The target is a peptidase C14 caspase domain-containing protein from Rotaria magnacalcarata, possibly just one domain of it. Its site is a largely hydrophobic strand flanked by helices and loops.

Target sequence: MATRSKVNVMSQPLRKFALVIGIGDYESGEKLNNTQKDARDMLVKLDRMDFISDGPKLDLTCEEMKMALVNYEHSVREGDIVLFYFAGHGTQWEDQNFLISKDDDRMGADEIKNRAILIQKFLDDFNDHHPFVTILLLDCCRVYHLRNPKFKVALVHAKKINNSQSTGLN

Starting minibinder, 65 residues: MLKLEFHPYRVPDPKEPIEKILEEFLSQGFKNIILIIERDDGEYYLYVYASPDDDKPPFLVKTYS

Modelled complex:
């Protein structure tokens, strides 16, 4: 059989995957009424961009979120485009950013590391698979807690700086 | 940078611009892209942080309001 040395018209970055999570039915904290809709709407848009997803995952516990992330990580191959969308509550603890699952009761200082999802761990774990790009899309009502993470830029100052840069954004 | 005028009263539905924004940044060689959707007093803002290296912290590259 002749070799297939011709350029494959499908030889792009290959695969685009998305994990889409929306949590609103919090057991202790403020319930969010729109996260399920936001997750479904985002999934529609990602599907139009050819992202493959196992459907939206809604109102997950911490164990369920960890399992979903582990299963997603195990499916990643080198060169994949990897996206994780989260709609829900986020928080900052000891200069690290965490995502909060529905079982948010008894979230004491000693428990946040075990009962919440560390964003940096997601980035580290997925980057170890050498994806083409890792994308994190955060739709969090407590964004100000995430604004002062190890991203090196405070969002409040970034808004002021962008306006004062006068780069034509006004 | 996009030369778009956004009205601050209501950022267009974040889902509408998000497809174009993702397409824009997917083509730029970043290894990590972090997009933060912020809601403030009924309005939405979108911040984009990115890094060309997966071992360096992302930095703010774009703001939509």
């Amino acid at each position: 059989m002749a070799t297939r040395s011709k350029v494959n018209v499908m030889s792009q970055p290959l695969r685009k995957f998305a994990l889409v999570i929306g949590i609103g039915d919090y057991e202790s904290g403020e319930k969010l009424n729109n996260t399920q809709k936001d997750a479904r709407d985002m999934l529609v848009k990602l599907d139009r961009m050819d992202f493959i997803s196992d459907g939206p995952k809604l109102d997950l516990t911490c164990e369920e979120m960890k399992m979903a992330l582990v299963n997603y990580e195990h499916s990643v191959r080198e060169g994949d485009i990897v996206l994780f969308y989260f709609a829900g509550h986020g928080t900052q603890w000891e200069d690290q950013n965490f995502l909060i699952s529905k079982d948010d009761d008894r979230m004491g200082a000693d428990e946040i590391k075990n009962r919440a999802i560390l964003i940096q761990k997601f980035l580290d774990d997925f980057n170890d698979h050498h994806p083409f790009v890792t994308i994190l899309l955060l739709d969090c009502c407590r964004v100000y807690h995430l604004r002062n993470p190890k991203f090196k830029v405070a969002l409040v100052h970034a808004k002021k700086i962008n306006n004062s840069q006068s780069t034509g954004l006004n | 940078m996009l030369k778009l005028e956004f009205h601050p009263y209501r950022v267009p539905d974040p889902k509408e611009p998000i497809e174009k924004i993702l397409e824009e940044f997917l083509s730029q060689g970043f290894k990590n892209i972090i997009l933060i959707i912020e809601r403030d007093d009924g309005e939405y803002y979108l911040y984009v942080y990115a890094s060309p290296d997966d071992d360096k912290p992302p930095f703010l590259v774009k703001t939509y309001s």

All structures and binding effects here are computed, and would need confirming by experiment.

At the start, the binder's first strand pairs with target T134, L136 and L138 through backbone hydrogen bonds. Its first helix rests on target M42, K45, M49, I135 and L137. Each mutant is made from the parent, the best design so far, and residues belong to the binder unless marked as the target's.

Is it correct to say that K15Q/L35I/Y44A/S65N is predicted to outperform the starting design? Yes, it is, and it becomes the parent. Loop residue 15 trades a salt bridge with target D38 for hydrogen bonds to the backbone of target D38 and M42, plus packing along that helix. I35 keeps leucine's strand contacts, while positions 44 and 65 make no lasting contact. The binder shifts and E19 loses its salt bridge to target R48. Q15 may drive the gain, but it is not tested alone.

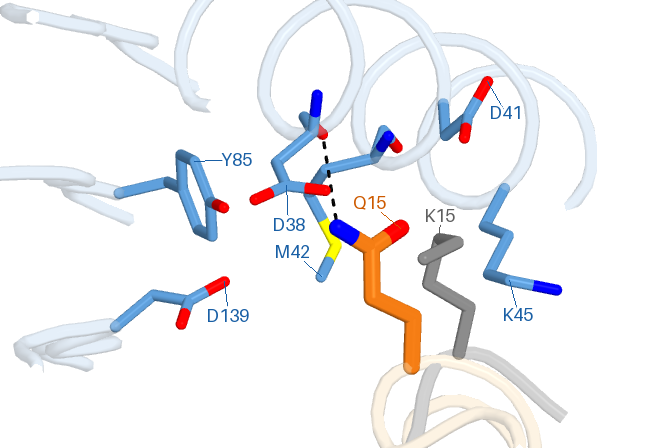
K15Q near target D38, D41, M42 and K45, with the old side chain gray, the new one orange and target residues blue. Each close-up shows one of several predicted models, with close polar atoms joined by dashes; the text counts only contacts that most of the models share.

Could I35Q/E38Y/D54L weaken the predicted interaction? Yes, severely. Q35 still pairs with the target strand, but sets a polar amide against target L137. That mismatch may outweigh the new packing of Y38 on target V143 and A154, and of L54 on target H130 and P131.

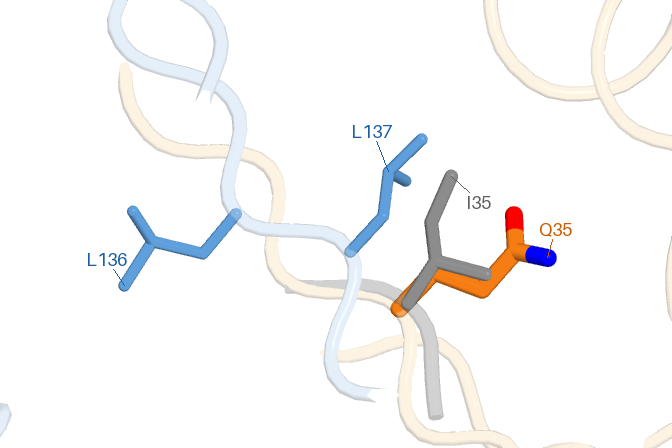
I35Q beside target L136 and L137.

Is E16R/F30G/I33L/L60F expected to bind less or more avidly than the parent? Far less avidly. In the strand, L33 keeps its backbone bonds and its contact with target I135, but loses target V133. Loop positions 16 and 30 only graze the target, and position 60 stays clear. Poorer strand packing and a flexible glycine just before the strand could both contribute.

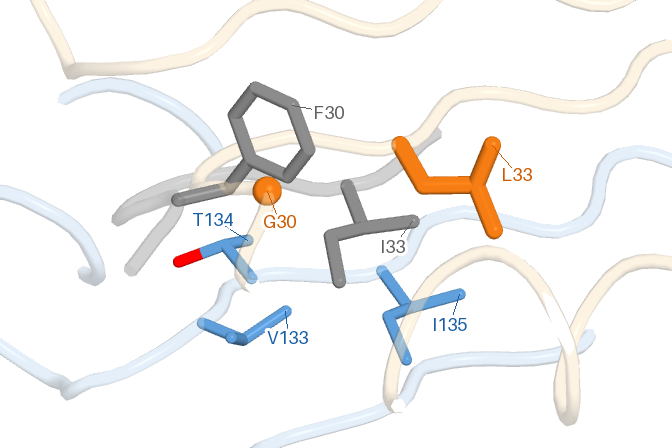
I33L and F30G with target V133, T134 and I135.

Does E16D/I18E/F30T/I34A outperform the parent in predicted binding? No, it falls far short, and no reliable pose emerges. In the parent, helix residue I18 lies against target M42 and L137, and strand residue I34 against target L136. Charging one and truncating the other plausibly spoils both hydrophobic contacts.

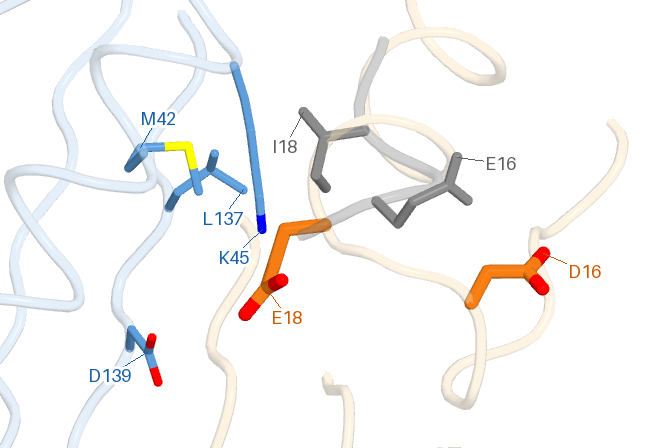
I18E and E16D near target M42, K45 and L137.

Could M1R/I34F/I35F/R39L weaken the modelled interaction? Yes, greatly. The mutant cannot be placed with confidence, so only the parent offers clues. Phenylalanines may be too bulky where I34 and I35 meet target L136 and L137, and leucine cannot replace the salt bridges from R39 to target D38 and D139.

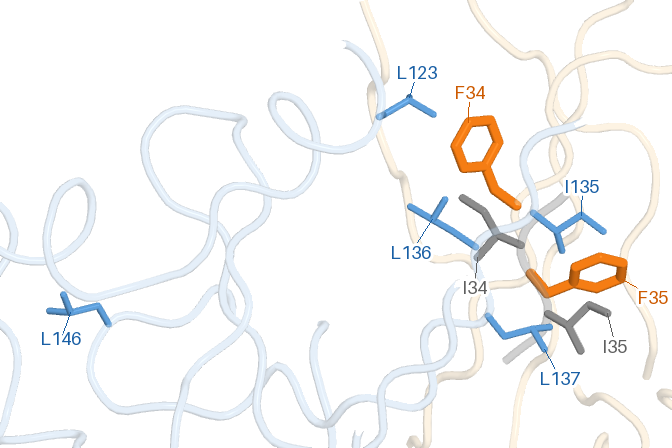
I35F and I34F near target L123, I135, L136 and L137.

Should we expect L4A/I18T/D54N to bind less or more avidly than the parent? Less avidly. The smaller, more polar T18 still reaches target L137 but loses target M42, and loop residue 54 comes off target N127. Either loss could matter, while position 4 has no stable contact before or after.

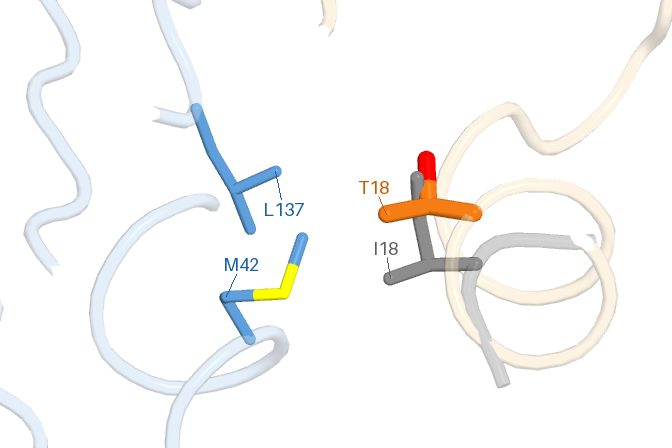
I18T with target M42 and L137.

Is M1D/F30V/I37K/D54N predicted to outperform the parent? No, it underperforms by a wide margin. K37 adds a backbone bond to target C140 but gives up isoleucine's packing on target D139, so a nearby acid does not guarantee a salt bridge. N54 only brushes target N127, and Q15 loses its hydrogen bonds as the binder moves. These losses may add up.

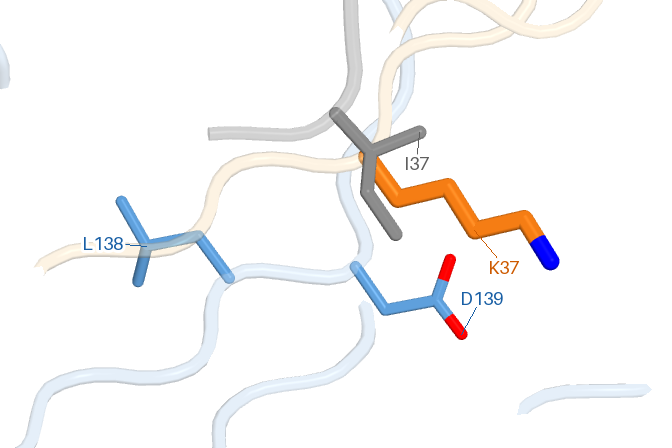
I37K by target L138 and D139, with the old binder overlaid on the new pose.

Could N32L/R39K/Y45I weaken the predicted interaction? Unlikely; it should strengthen it, and this mutant becomes the parent. Strand residue 32 exchanges a hydrogen bond to target N127 for packing on target T134, whose methyl group may suit leucine. K39 keeps both salt bridges, and position 45 stays off the interface. In the shifted pose, E19 regains target K45 and L26 regains target I135, although Q15 loses its hydrogen bonds. The gain may reflect better seating of the helix, but no single edit can be credited.

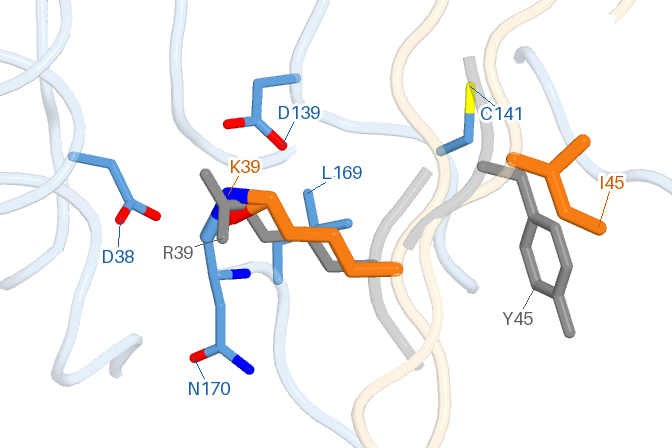
R39K and Y45I with target D38, D139 and C141.

Is F6M/I18N/K31I/I35L expected to bind less or more avidly than this new parent? Far less avidly, with no dependable pose. In the parent, F6 contacts target L155, I18 target M42 and I35 target L137, while K31 hydrogen-bonds to the backbone of target P131 and F132. A polar N18 and an I31 lacking lysine's amine are plausible causes.

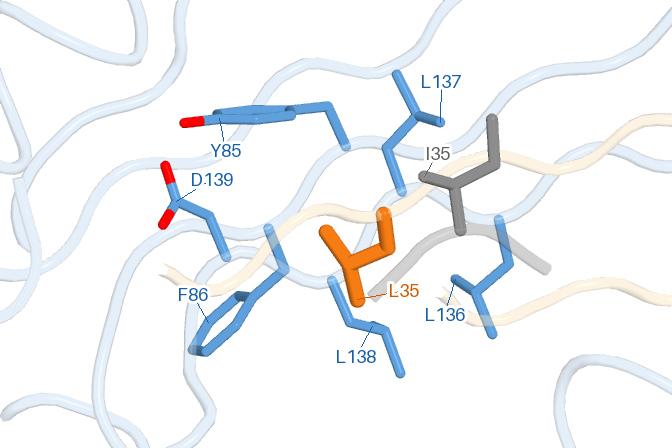
I35L near target L136, L137 and L138, with the mutant overlaid on the earlier design's pose.

Is it correct to expect L2Y/L4F/L32Y/E38A to outperform the parent? No, predicted binding is much weaker. Near the N terminus, Y2 loses leucine's packing on target I119 and its backbone hydrogen bond to target Q120. Y32 merely skims target T134, and positions 4 and 38 lose marginal contacts. Aromatic rings may fit poorly where these leucines sit.

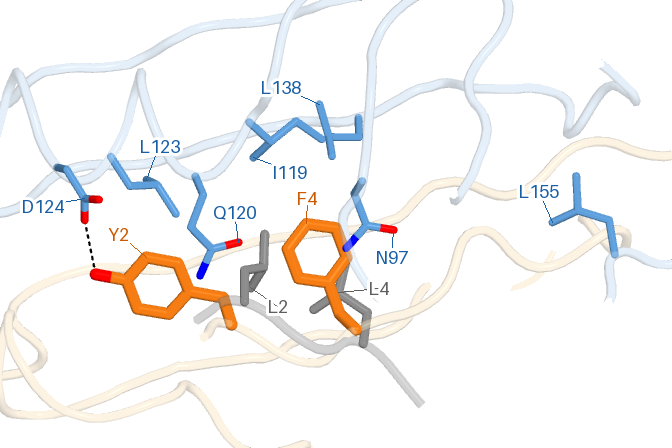
L2Y and L4F near target N97, I119, Q120 and L138.

Could E19Y/L22F/E23K/E38A weaken the computed interaction? Yes, sharply, leaving the pose uncertain. The parent's E19, L22 and E23 all lean on target M49, with L22 also reaching target I135. Two added rings and a charge reversal may disrupt the fit of this helix face.

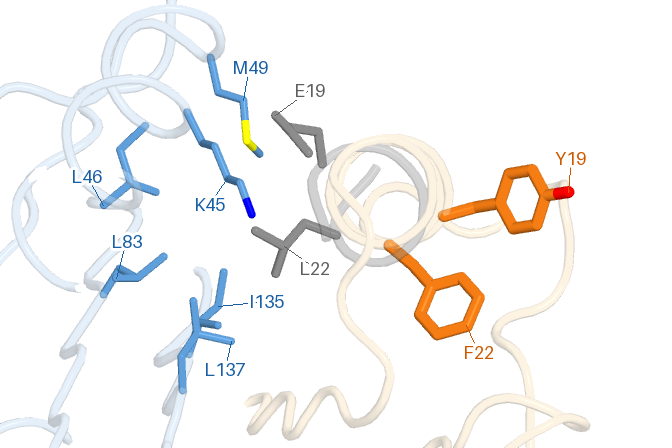
L22F and E19Y near target K45, M49 and I135.

Would L22Y/F30Y/L32Q be predicted to bind less or more avidly than the parent? Less avidly. Y22 adds a hydrogen bond to target K16 and packing on target F51, while Q32 leaves target T134 to bond with target N127. Y30 remains peripheral. However, I18, E19 and L26 each lose a contact, suggesting that the larger tyrosine may displace the helix.

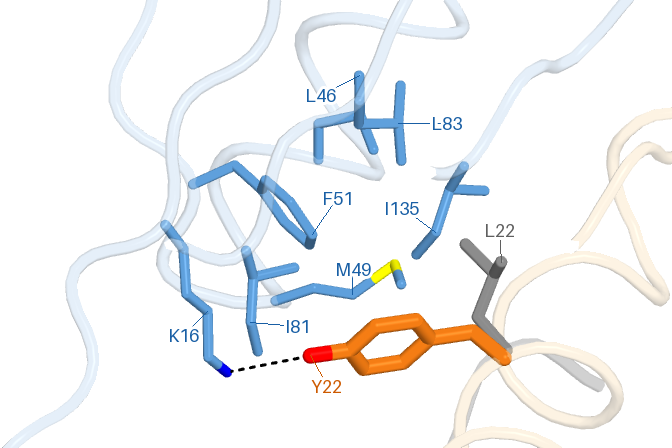
L22Y among target K16, M49, F51 and I135.

Does E16S/I36D/K39R outperform the parent in modelled binding? No, it underperforms. R39 preserves the salt bridges to target D38 and D139, and S16 and D36 hardly meet the target, so direct contacts explain little. Aspartate is a poor strand former, which might be why nearby I33 slips off target I135.

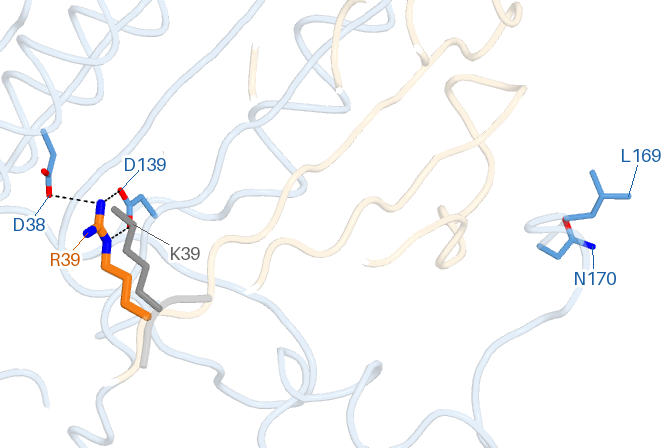
K39R with target D38, D139, L169 and N170.

Could I18T/E19A/K39R weaken the predicted interaction? Yes, it likely does. T18 touches target M42 and now L137, and R39 retains the salt bridges. However, A19 no longer reaches target M49 and L26 leaves target I135, so smaller side chains may seat the helix less well.

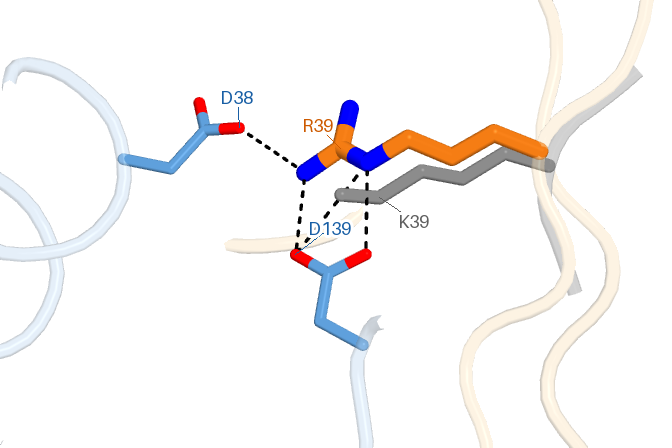
K39R by target D38 and D139, with the old binder superimposed on the new pose.

Is L2V/E19A/I36D/K39R expected to bind less or more avidly than the parent? Less avidly. V2 lets go of target I119 and Q120, and A19 keeps target M49 but loses target K45. The salt bridges survive, yet I18 leaves target M42, and D36 is again accompanied by I33 leaving target I135. The cost is probably shared.

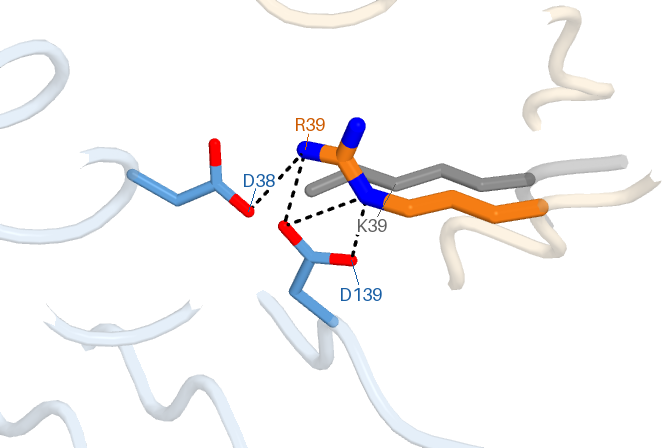
K39R and target D38 and D139, with the old binder placed on the new pose.

Is I34V/E38K/K39L predicted to outperform the parent? No, it underperforms. V34 still contacts target L136, and K38 gains packing on target Y144, but L39 forfeits both salt bridges. Losing the positive charge beside target D38 and D139 is the likeliest cause.

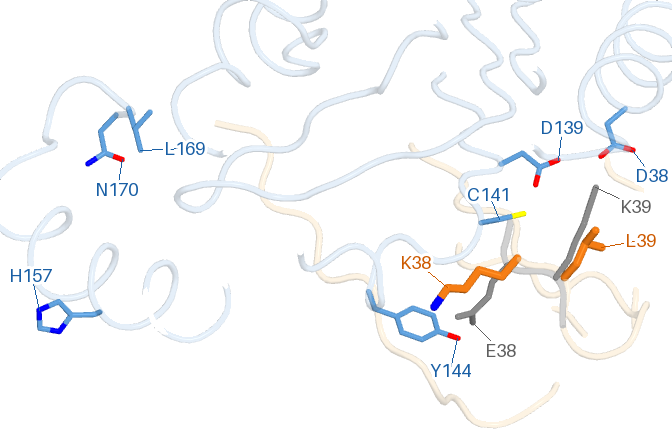
K39L and E38K near target D38, D139, C141 and Y144.

Could L2M/F6L/L22Q/D41A weaken the modelled interaction? Yes, very substantially. M2 and L6 lose the loop's hold on target I119, Q120 and L155. Polar Q22 meets target F51 in place of target M49 and I135, while position 41 remains out of contact. Losing hydrophobic packing in both loop and helix probably explains the drop.

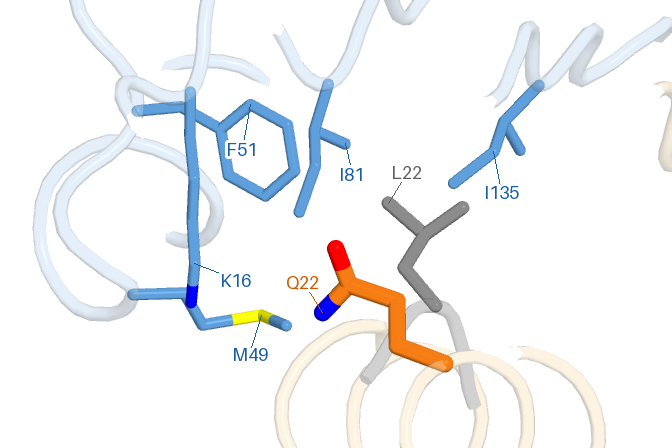
L22Q near target M49, F51 and I135, with the old binder overlaid on the new pose.

The best design overall combines K15Q/L35I/Y44A/S65N with N32L/R39K/Y45I, and is predicted to bind far better than the start.

Final sequence: MLKLEFHPYRVPDPQEPIEKILEEFLSQGFKLIIIIIEKDDGEAILYVYASPDDDKPPFLVKTYN

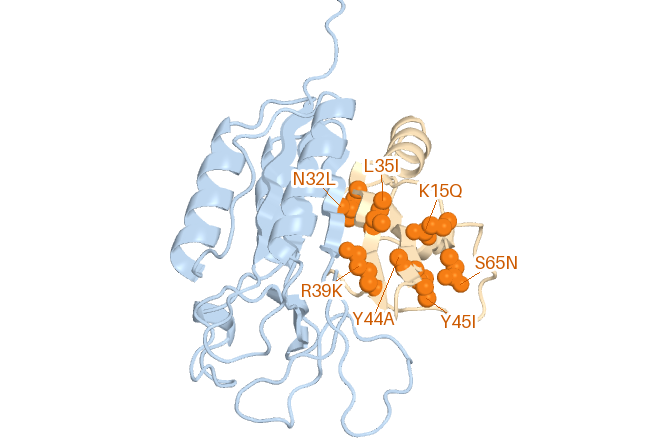
The final complex, with the target pale blue, the binder pale orange and side chains that differ from the start as orange spheres.

The predictions favor a binder strand whose K31, I33, I35 and I37 pair with the backbone of target T134, L136 and L138. They favor aliphatic side chains along it, with leucine at 32 and isoleucine at 33, 34, 35 and 37, followed by lysine or arginine at 39 for target D38 and D139. On the helix, they favor hydrophobic I18, L22 and L26 against target M42, M49, I81 and I135, with the long E19 and E23 also resting on target M49. In the loops, L2, F6 and D54 meet target I119, L155 and N127 respectively.

They disfavor polar residues at 18, 22 and 35, aspartate at 36, aromatic rings at 2, 22, 32, 34 and 35, and loss of the charge at 39. Because every mutant combines several edits, each of these preferences is an inference.